Target, an N-acetyltransferase domain-containing protein from leotiomyceta: MTNFEIQHCTEEDIPRVFELVSLSFGHDHEYMDAIFPHHDTPAGRKAGSERLLKSFHEDQHGVFLKLVETKSEKIVAAAKWNIYNGGPVPQQPELDGDYWQTEDDKEFAKGMFKEFFTARQRLIEETEAHLAEWELGEHW

Starting design, a 64-residue minibinder: MNLEGVRIDLEGVSPPGMPPEEQERRLAAFIKRVIREELGEELSDEEARRLVEGMARRALRSVS

This is the structural model for those sequences.
């Protein structure tokens, strides 16, 4: 991996982080379209970036990392790594805000968000045996 | 992993609730795609997986 560096994101990186998340999901996943309306448009990216910036500042379990190509200084990947070291996993707040054009769209997004984060919460709570494989490098 | 009590979750590559191995595979595939599209370079599967592993290790170091 001679041409890439792993770095912590700064708040100035967050618009690019959101763009990368948007590109990663595209429109093939109802989740992204529902939760971040029009995420592939300038206005939708701005709104999504502002929402992600709040997480960047407020979620103390989240480690925002970027992969940088060193010659060009381009950010070619980014993600939020949530690390829970022995403490309780915080319950995810309900989805809310003024981002949807209709109340039906908002209710659909809230329902989907709750469903996915309920599954996530259960998985994290049950994962201790699964995490045993992560540190041994058995997948690589 | 043998990290007792440590739990890790990756956001930004899949809907929440996807198993960690699948999250990692999706991130690796995405890295290859972006590098191809924006840099014109071909990264191997092994190189991409090593980058994802490096990111995870860096994240674990930042909280210890």
């Amino acid at each position: 991996m001679t041409n890439f560096e792993i770095q912590h994101c700064t708040e100035e990186d967050i618009p690019r982080v959101f763009e990368l998340v948007s590109l990663s999901f595209g429109h093939d996943h109802e989740y992204m379209d529902a939760i971040f309306p029009h995420h592939d448009t300038p206005a939708g990216r701005k709104a999504g970036s502002e929402r992600l910036l709040k997480s960047f500042h407020e979620d103390q379990h989240g480690v925002f990392l970027k992969l940088v190509e060193t010659k060009s200084e381009k950010i070619v990947a980014a993600a939020k790594w949530n690390i829970y070291n022995g403490g309780p996993v915080p319950q995810q707040p309900e989805l809310d805000g003024d981002y949807w054009q209709t109340e039906d769209d908002k209710e659909f997004a809230k329902g989907m968000f709750k469903e996915f984060f309920t599954a996530r919460q259960r998985l994290i709570e049950e994962t201790e045996a699964h995490l045993a494989e992560w540190e041994l490098g058995e997948h690589w | 992993m043998n990290l007792e009590g440590v739990r890790i979750d990756l956001e930004g590559v899949s809907p929440p609730g996807m198993p960690p191995e699948e999250q990692e595979r999706r991130l690796a595939a995405f890295i290859k795609r972006v590098i191809r599209e924006e840099l014109g370079e071909e990264l191997s599967d092994e190189e991409a997986r090593r980058l994802v592993e490096g990111m995870a290790r860096r994240a674990l170091r930042s909280v210890s």

The site spans a sheet of the target and the helices beside it. The binder's strand, residues 7 to 11, pairs with the target strand from Lys80 to Tyr84. A binder loop then sets Pro15 and Pro16 against target Phe25, Tyr31, Phe116, Phe117 and Arg120. The binder's two helices cover a largely nonpolar target surface that includes Phe4, Ile6, Leu65, Leu67, Val76, Trp81 and Ile83.

All structures and binding outcomes here are computational predictions, and none has been measured. Every mutation is in the binder, and each variant is built on and compared with the running best, initially the starting design.

Ala59Trp scores far below the starting design. In the second helix, the small alanine rests against target Val63 and Trp81. Tryptophan keeps both and reaches target Ile83, but binder Arg58 loses its hydrogen bond to the backbone of target Ile6, and binder Val6 and Leu10 give up some packing. The indole may be too bulky for this spot, unsettling contacts elsewhere. Ala59 stays.

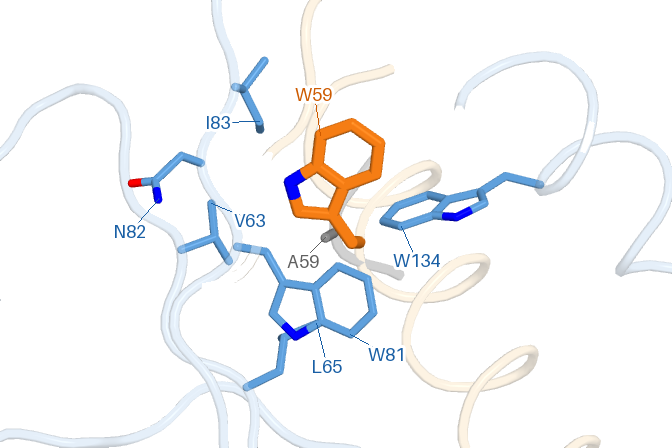
Ala59Trp near target Val63, Trp81 and Ile83, with the old side chain in gray, the new one in orange and target residues in blue. These views use one predicted model apiece and draw its polar contacts as dashes; the text goes by what most predictions agree on, which may be fewer bonds.

Arg7Lys+Phe30Leu brings a predicted gain. On the strand, Lys7 keeps the backbone pairing with target Tyr84 and the packing against Tyr84 and Ile124. It gives up arginine's contacts with target Gly87 and Leu131 but forms salt bridges with Glu125 and Glu128. In the first helix, Leu30 touches only target Ser24, where phenylalanine also reached Leu20 and Leu23. The new charge pairing is a plausible source of the gain, though the mutations are not tested apart. Both enter the running best.

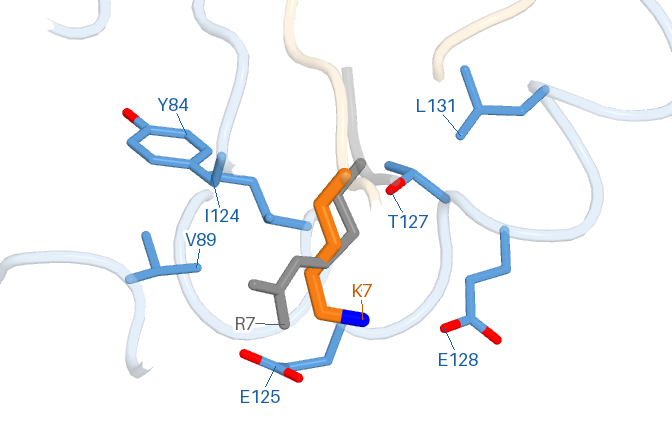
Arg7Lys among target Tyr84, Ile124, Glu125 and Glu128.

With Ile8Met+Glu38Val, predicted affinity falls. Met8, on the strand, holds on to target Trp81 and Ile83 but no longer touches Leu131. In the first helix, Glu38 had salt bridges with target Arg16 and Lys74, while valine merely leans on Lys74. Removing an acid from between basic side chains could be costly, as could replacing a branched strand residue with a flexible one. Neither mutation is kept.

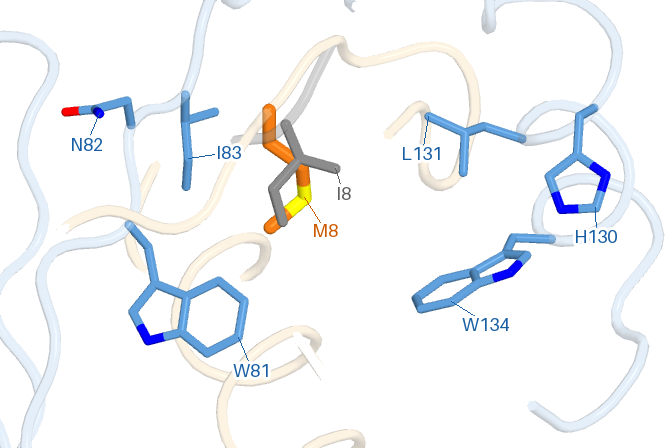
Ile8Met beside target Trp81, Ile83 and Leu131.

Pro16Glu ranks far lower than the running best. The loop proline nestles against target Tyr31, Phe116, Phe117 and Arg120. Glutamate retains only Phe116 and makes a hydrogen bond to target His29, while binder Val13 and Arg26 lose their hydrogen bonds to target Ser24. A carboxylate is probably a poor match for this aromatic patch, and the loop may also miss proline's rigidity. Pro16 remains.

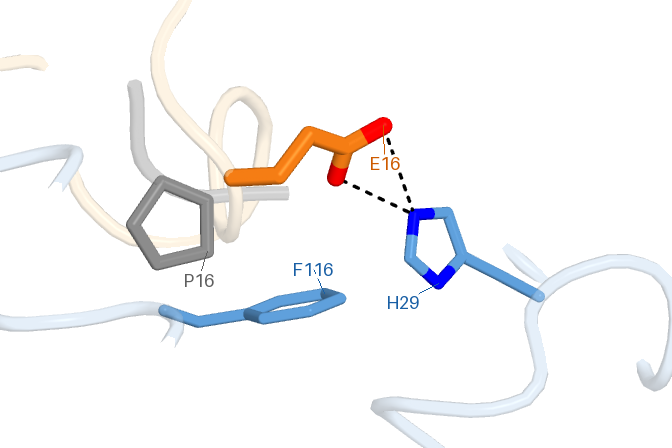
Pro16Glu with target His29 and Phe116, the old binder laid onto the new pose.

For Asp9Asn+Glu38Lys, the result is a predicted loss. Asn9 preserves the strand pairing and hydrogen bond with target Asn82, but the salt bridge to target Arg120 becomes a neutral hydrogen bond. Lys38 forfeits the salt bridges with target Arg16 and Lys74 and hardly meets the target. Both mutations remove an acid facing basic residues, which likely explains the loss, though their shares are unknown. The pair is dropped.

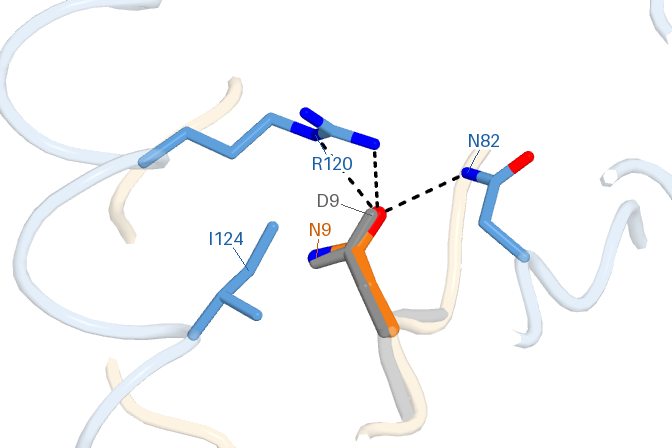
Asp9Asn beside target Asn82, Arg120 and Ile124.

Pro20Phe raises predicted affinity. Near the start of the first helix, proline touched target Leu123 and His130. Phenylalanine instead reaches target Trp81 and Thr127, and binder Leu27 picks up a contact with target Ala79. The larger ring plausibly extends the nonpolar packing around Trp81, which both binder helices already touch. Phe20 joins Lys7 and Leu30 in the running best.

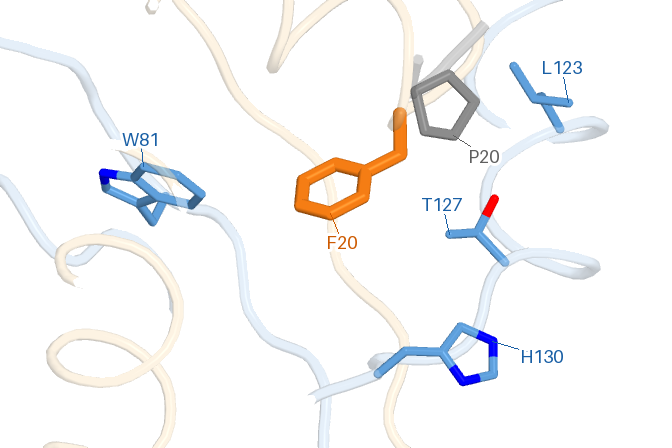
Pro20Phe among target Trp81, Leu123, Thr127 and His130.

Lys7Glu scores below the running best. Backbone pairing with target Tyr84 survives, along with packing against Tyr84 and Ile124, but the salt bridge and packing with target Glu125 are gone. As a single mutation, this is good evidence that a positive side chain suits this acidic edge of the site better than a negative one. Lys7 is retained.

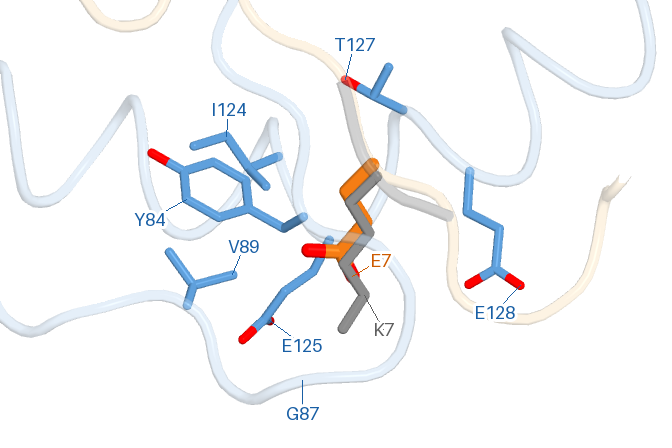
Lys7Glu near target Tyr84, Ile124, Glu125 and Glu128.

Predicted affinity drops with Pro16Ile+Glu38Gln. Isoleucine touches the same target residues as the loop proline: Tyr31, Phe116, Phe117 and Arg120. Gln38 hydrogen-bonds to target Arg16, but being neutral it cannot replace the salt bridges to Arg16 and Lys74. The contacts point toward the lost charge, although a more flexible loop could also contribute. The running best is unchanged.

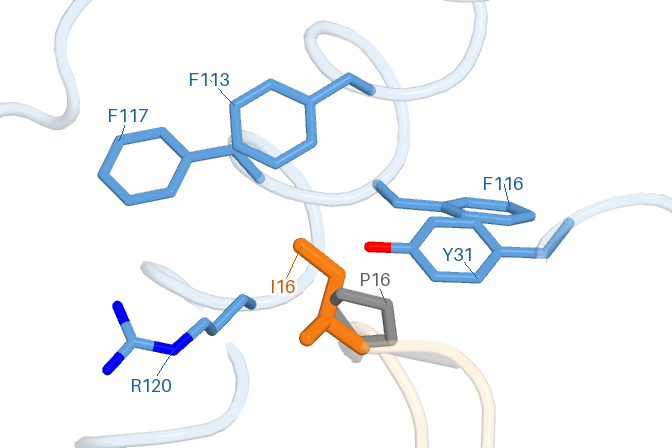
Pro16Ile against target Tyr31, Phe116, Phe117 and Arg120.

Leu10Asn+Arg58Glu ranks lower than the running best. On the strand, Asn10 still touches target Trp81 but leaves Ala79, placing a polar amide on a nonpolar surface. In the second helix, Glu58 stays against target Ile6 and Leu65, exchanging arginine's hydrogen bond to the Ile6 backbone for one to target His8. The loss may come from the polarity at position 10, the exchange at 58, or both. Neither is carried forward.

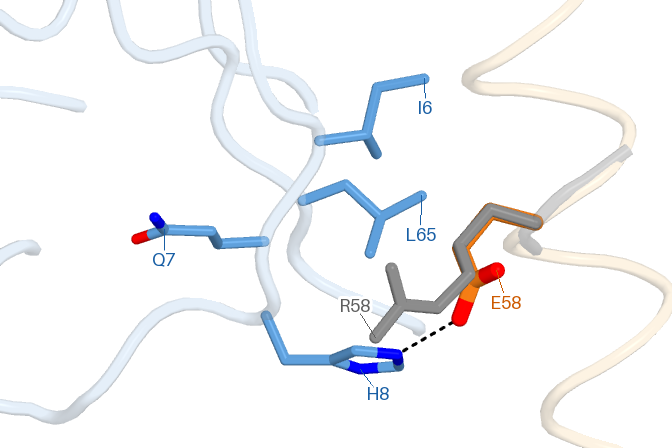
Arg58Glu beside target Ile6, His8 and Leu65.

Arg49Lys+Val52His scores about level with the running best. Both positions lie in the second helix, where Arg49 only grazed target Glu138 and Val52 only grazed target Trp81. Neither replacement makes a lasting contact. With so little interaction to begin with, there is apparently little to lose, and the earlier residues stay.

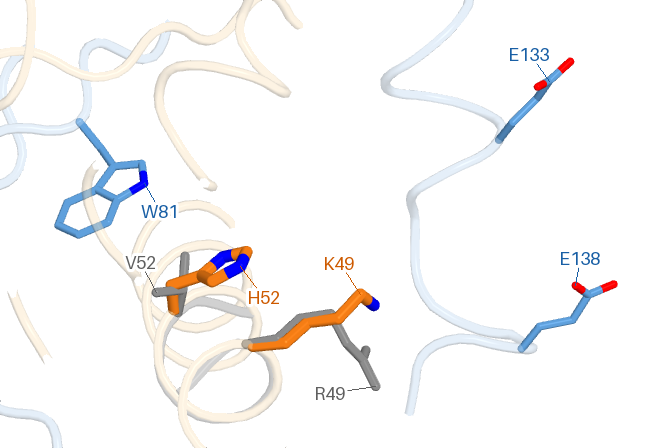
Arg49Lys+Val52His near target Trp81, Glu133 and Glu138.

Leu27Pro+Arg49Glu gives a large predicted loss. Leu27, within the first helix, lay against target Ala79 and Trp81, and proline has no consistent contact there. Glu49 also stays clear of the target. Binder Phe20 slips off target Trp81, and binder Lys7 loses its salt bridge to target Glu125. Proline is the likelier cause, since it removes packing and lacks the backbone NH a helix needs, but the charge reversal near target Glu138 cannot be excluded. Both are discarded.

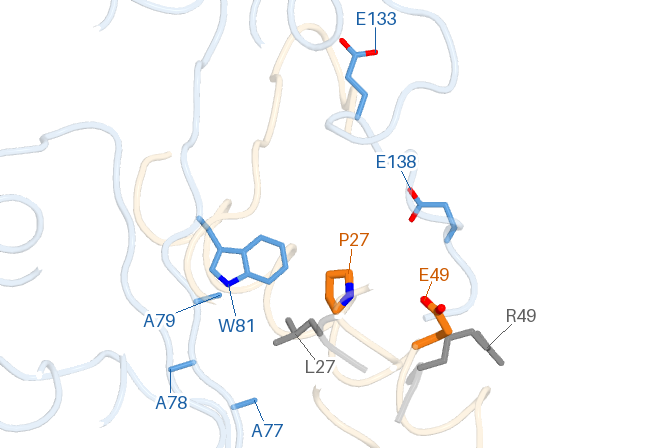
Leu27Pro+Arg49Glu with target Ala79, Trp81, Glu133 and Glu138.

Leu27Phe+Glu53Asp leaves predicted affinity about where it was. Phe27 keeps target Ala79 and Trp81 and spreads onto Ala77 and Ala78. In the second helix, Asp53 hydrogen-bonds to target Trp134, which glutamate only brushed. Meanwhile binder Glu38 trades its salt bridge with target Lys74 for a backbone hydrogen bond. Position 27 seems to have room for a ring, but the added contacts bring no net benefit, and the variant is not adopted.

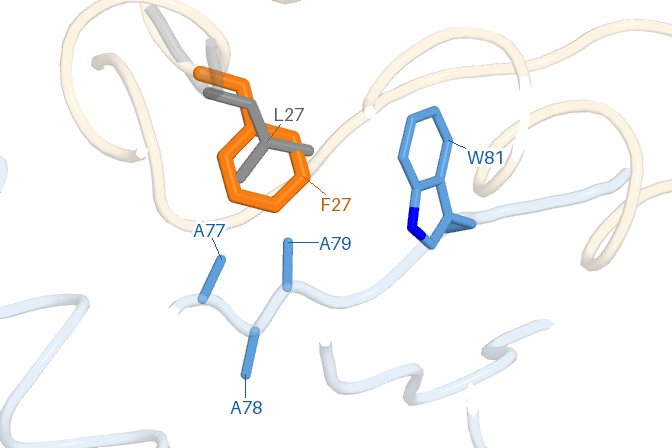
Leu27Phe over target Ala77, Ala78, Ala79 and Trp81.

A predicted loss follows Lys7Leu+Arg57Gln. Leu7 maintains the pairing with target Tyr84 and lies against Tyr84, Leu123 and Ile124, but has no charge to offer Glu125. Gln57, in the second helix, loses arginine's packing against target Leu131. The result fits a preference for positive charge at position 7, though the second mutation may share the cost. Lys7 and Arg57 stay.

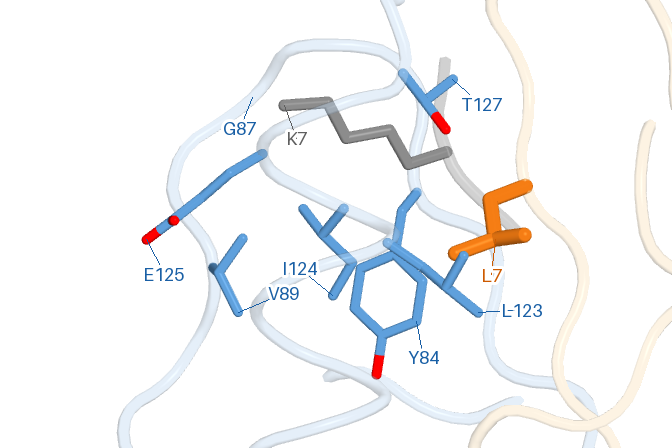
Lys7Leu among target Tyr84, Leu123, Ile124 and Glu125.

Met18Tyr+Arg50Asn ranks about the same as the running best. At loop position 18, tyrosine skims target Leu123 just as methionine did. Asn50, in the second helix, loses arginine's contact with target Trp140, while binder Ala28 gains one there and binder Glu21 reaches target His130. These changes appear either minor or offsetting, and neither mutation is taken up.

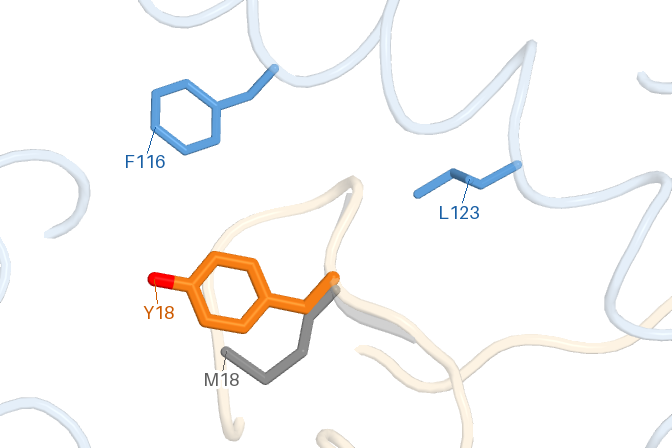
Met18Tyr near target Phe116 and Leu123.

With Lys7Ser+Leu10Trp, predicted affinity falls steeply. Ser7 makes only glancing contact with the target, losing the backbone pairing with Tyr84, the packing against Ile124 and the salt bridge to Glu125. Trp10 moves off target Trp81 to lie on Ala78 and Ala79. Binder Asp9 and Glu11 shed contacts too, suggesting that the strand as a whole sits less well. Either mutation could start that disturbance, and both are left behind.

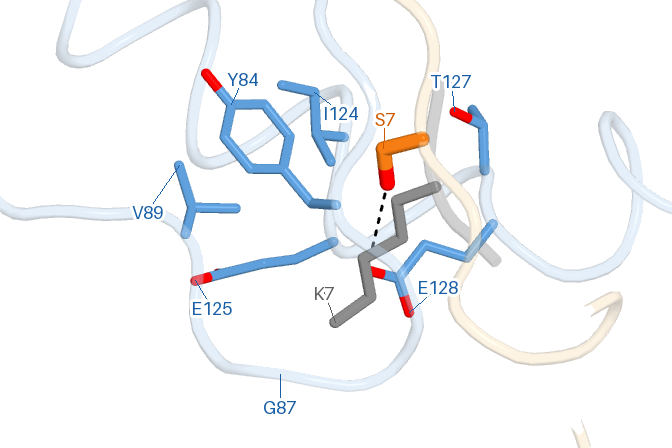
Lys7Ser near target Tyr84, Ile124 and Glu125.

Ile35Val makes no appreciable difference to predicted affinity. Valine is one carbon shorter, yet from the first helix it still reaches target Phe4 and Val76. Either branched nonpolar side chain seems adequate for this patch. The running best keeps Ile35.

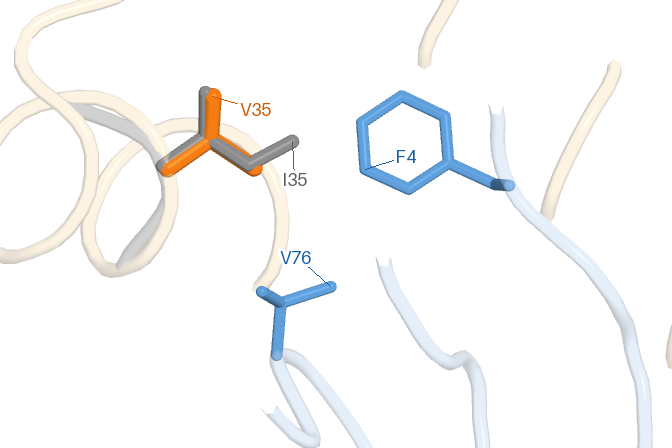
Ile35Val against target Phe4 and Val76.

Leu10Val scores on a par with the running best. The shorter side chain lets go of target Ala79 but stays on Trp81. The Ala79 contact therefore looks dispensable, so its loss alone is unlikely to explain the earlier Leu10Asn+Arg58Glu result. Valine stays nonpolar and suits a strand, which may be why it is tolerated. Leu10 remains.

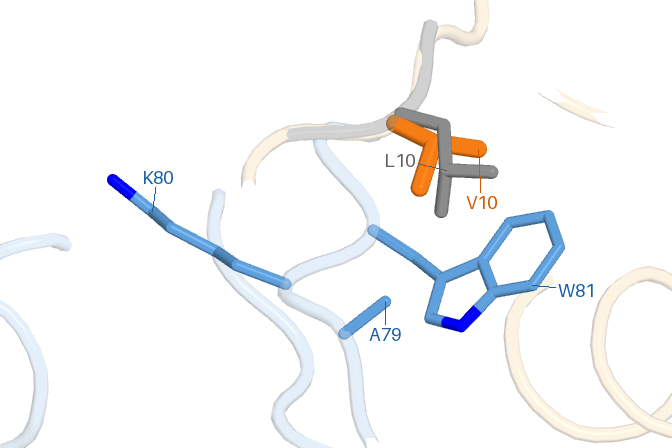
Leu10Val beside target Ala79 and Trp81.

Leu39Ile holds predicted affinity roughly steady. At the end of the first helix, isoleucine keeps leucine's packing against target Glu69 and Lys74 and adds Val76. Binder Glu38 again swaps its salt bridge to target Lys74 for a backbone hydrogen bond, suggesting that this particular bridge is replaceable. Leu39 is kept.

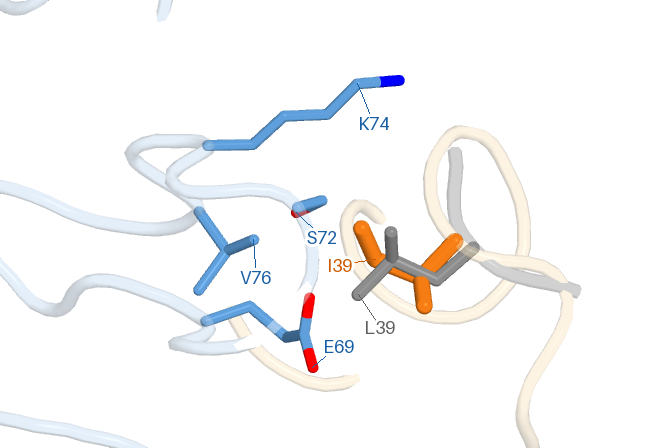
Leu39Ile among target Glu69, Lys74 and Val76.

Glu11Arg ranks below the running best. At the end of the strand, arginine preserves the backbone pairing and packing with target Lys80, but loses the salt bridge to Lys80 and the hydrogen bond to target Asn82. Glutamate sat near the like charge of target Asp59, whereas arginine sits near that of target Arg120. One repulsion is thus apparently exchanged for another while favorable interactions disappear. Glu11 stays.

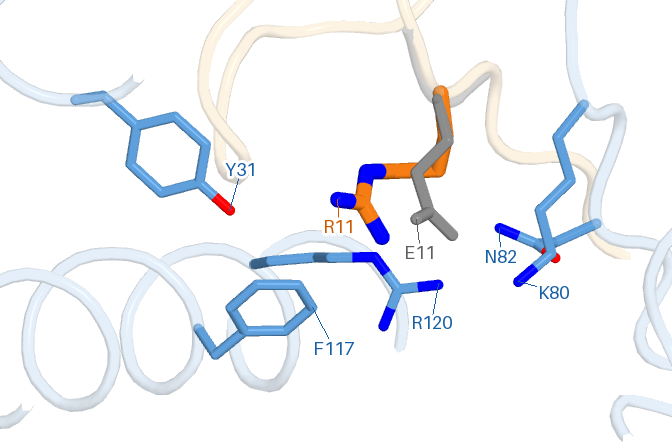
Glu11Arg near target Lys80, Asn82 and Arg120.

The best design overall carries Arg7Lys+Pro20Phe+Phe30Leu. It ranks higher than the starting design, and its interface is predicted with confidence.

Final sequence: MNLEGVKIDLEGVSPPGMPFEEQERRLAALIKRVIREELGEELSDEEARRLVEGMARRALRSVS

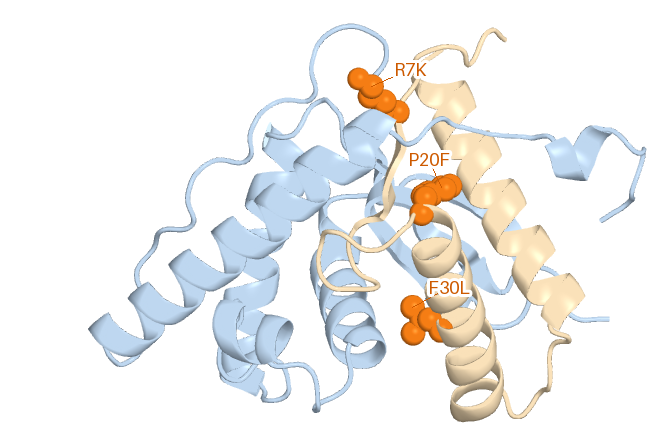
The final complex, with the target in pale blue, the binder in pale orange and the side chains that differ from the start as orange spheres.

Against this target, the predictions favor a binder strand paired with target Lys80 to Tyr84, with charges matched along its length. Position 7 does best with lysine, facing target Glu125, and position 11 prefers glutamate to arginine, facing target Lys80. Aspartate at 9, toward target Arg120, and glutamate at 38, toward target Arg16 and Lys74, also look worth keeping, though that evidence comes only from paired mutations.

The nonpolar contacts appear to depend on fit. The predictions favor proline at 16 against the target's aromatic patch, and phenylalanine at 20 reaching target Trp81. Around that same tryptophan, position 10 accepts leucine or valine, position 27 appears to accept leucine or phenylalanine, and position 59 prefers alanine to tryptophan. Conservative aliphatic swaps at 35 and 39 change little, as do the paired changes at 18 and 50 and at 49 and 52.

The predictions argue against reversing the charges at 7 and 11, placing an acid at 16, crowding position 59 and, less certainly, putting proline into the helix at 27 or removing the acid at 38. Extra contacts alone do not reliably lift a design's rank, and side chains that complement the target without disturbing the surrounding packing appear to serve best.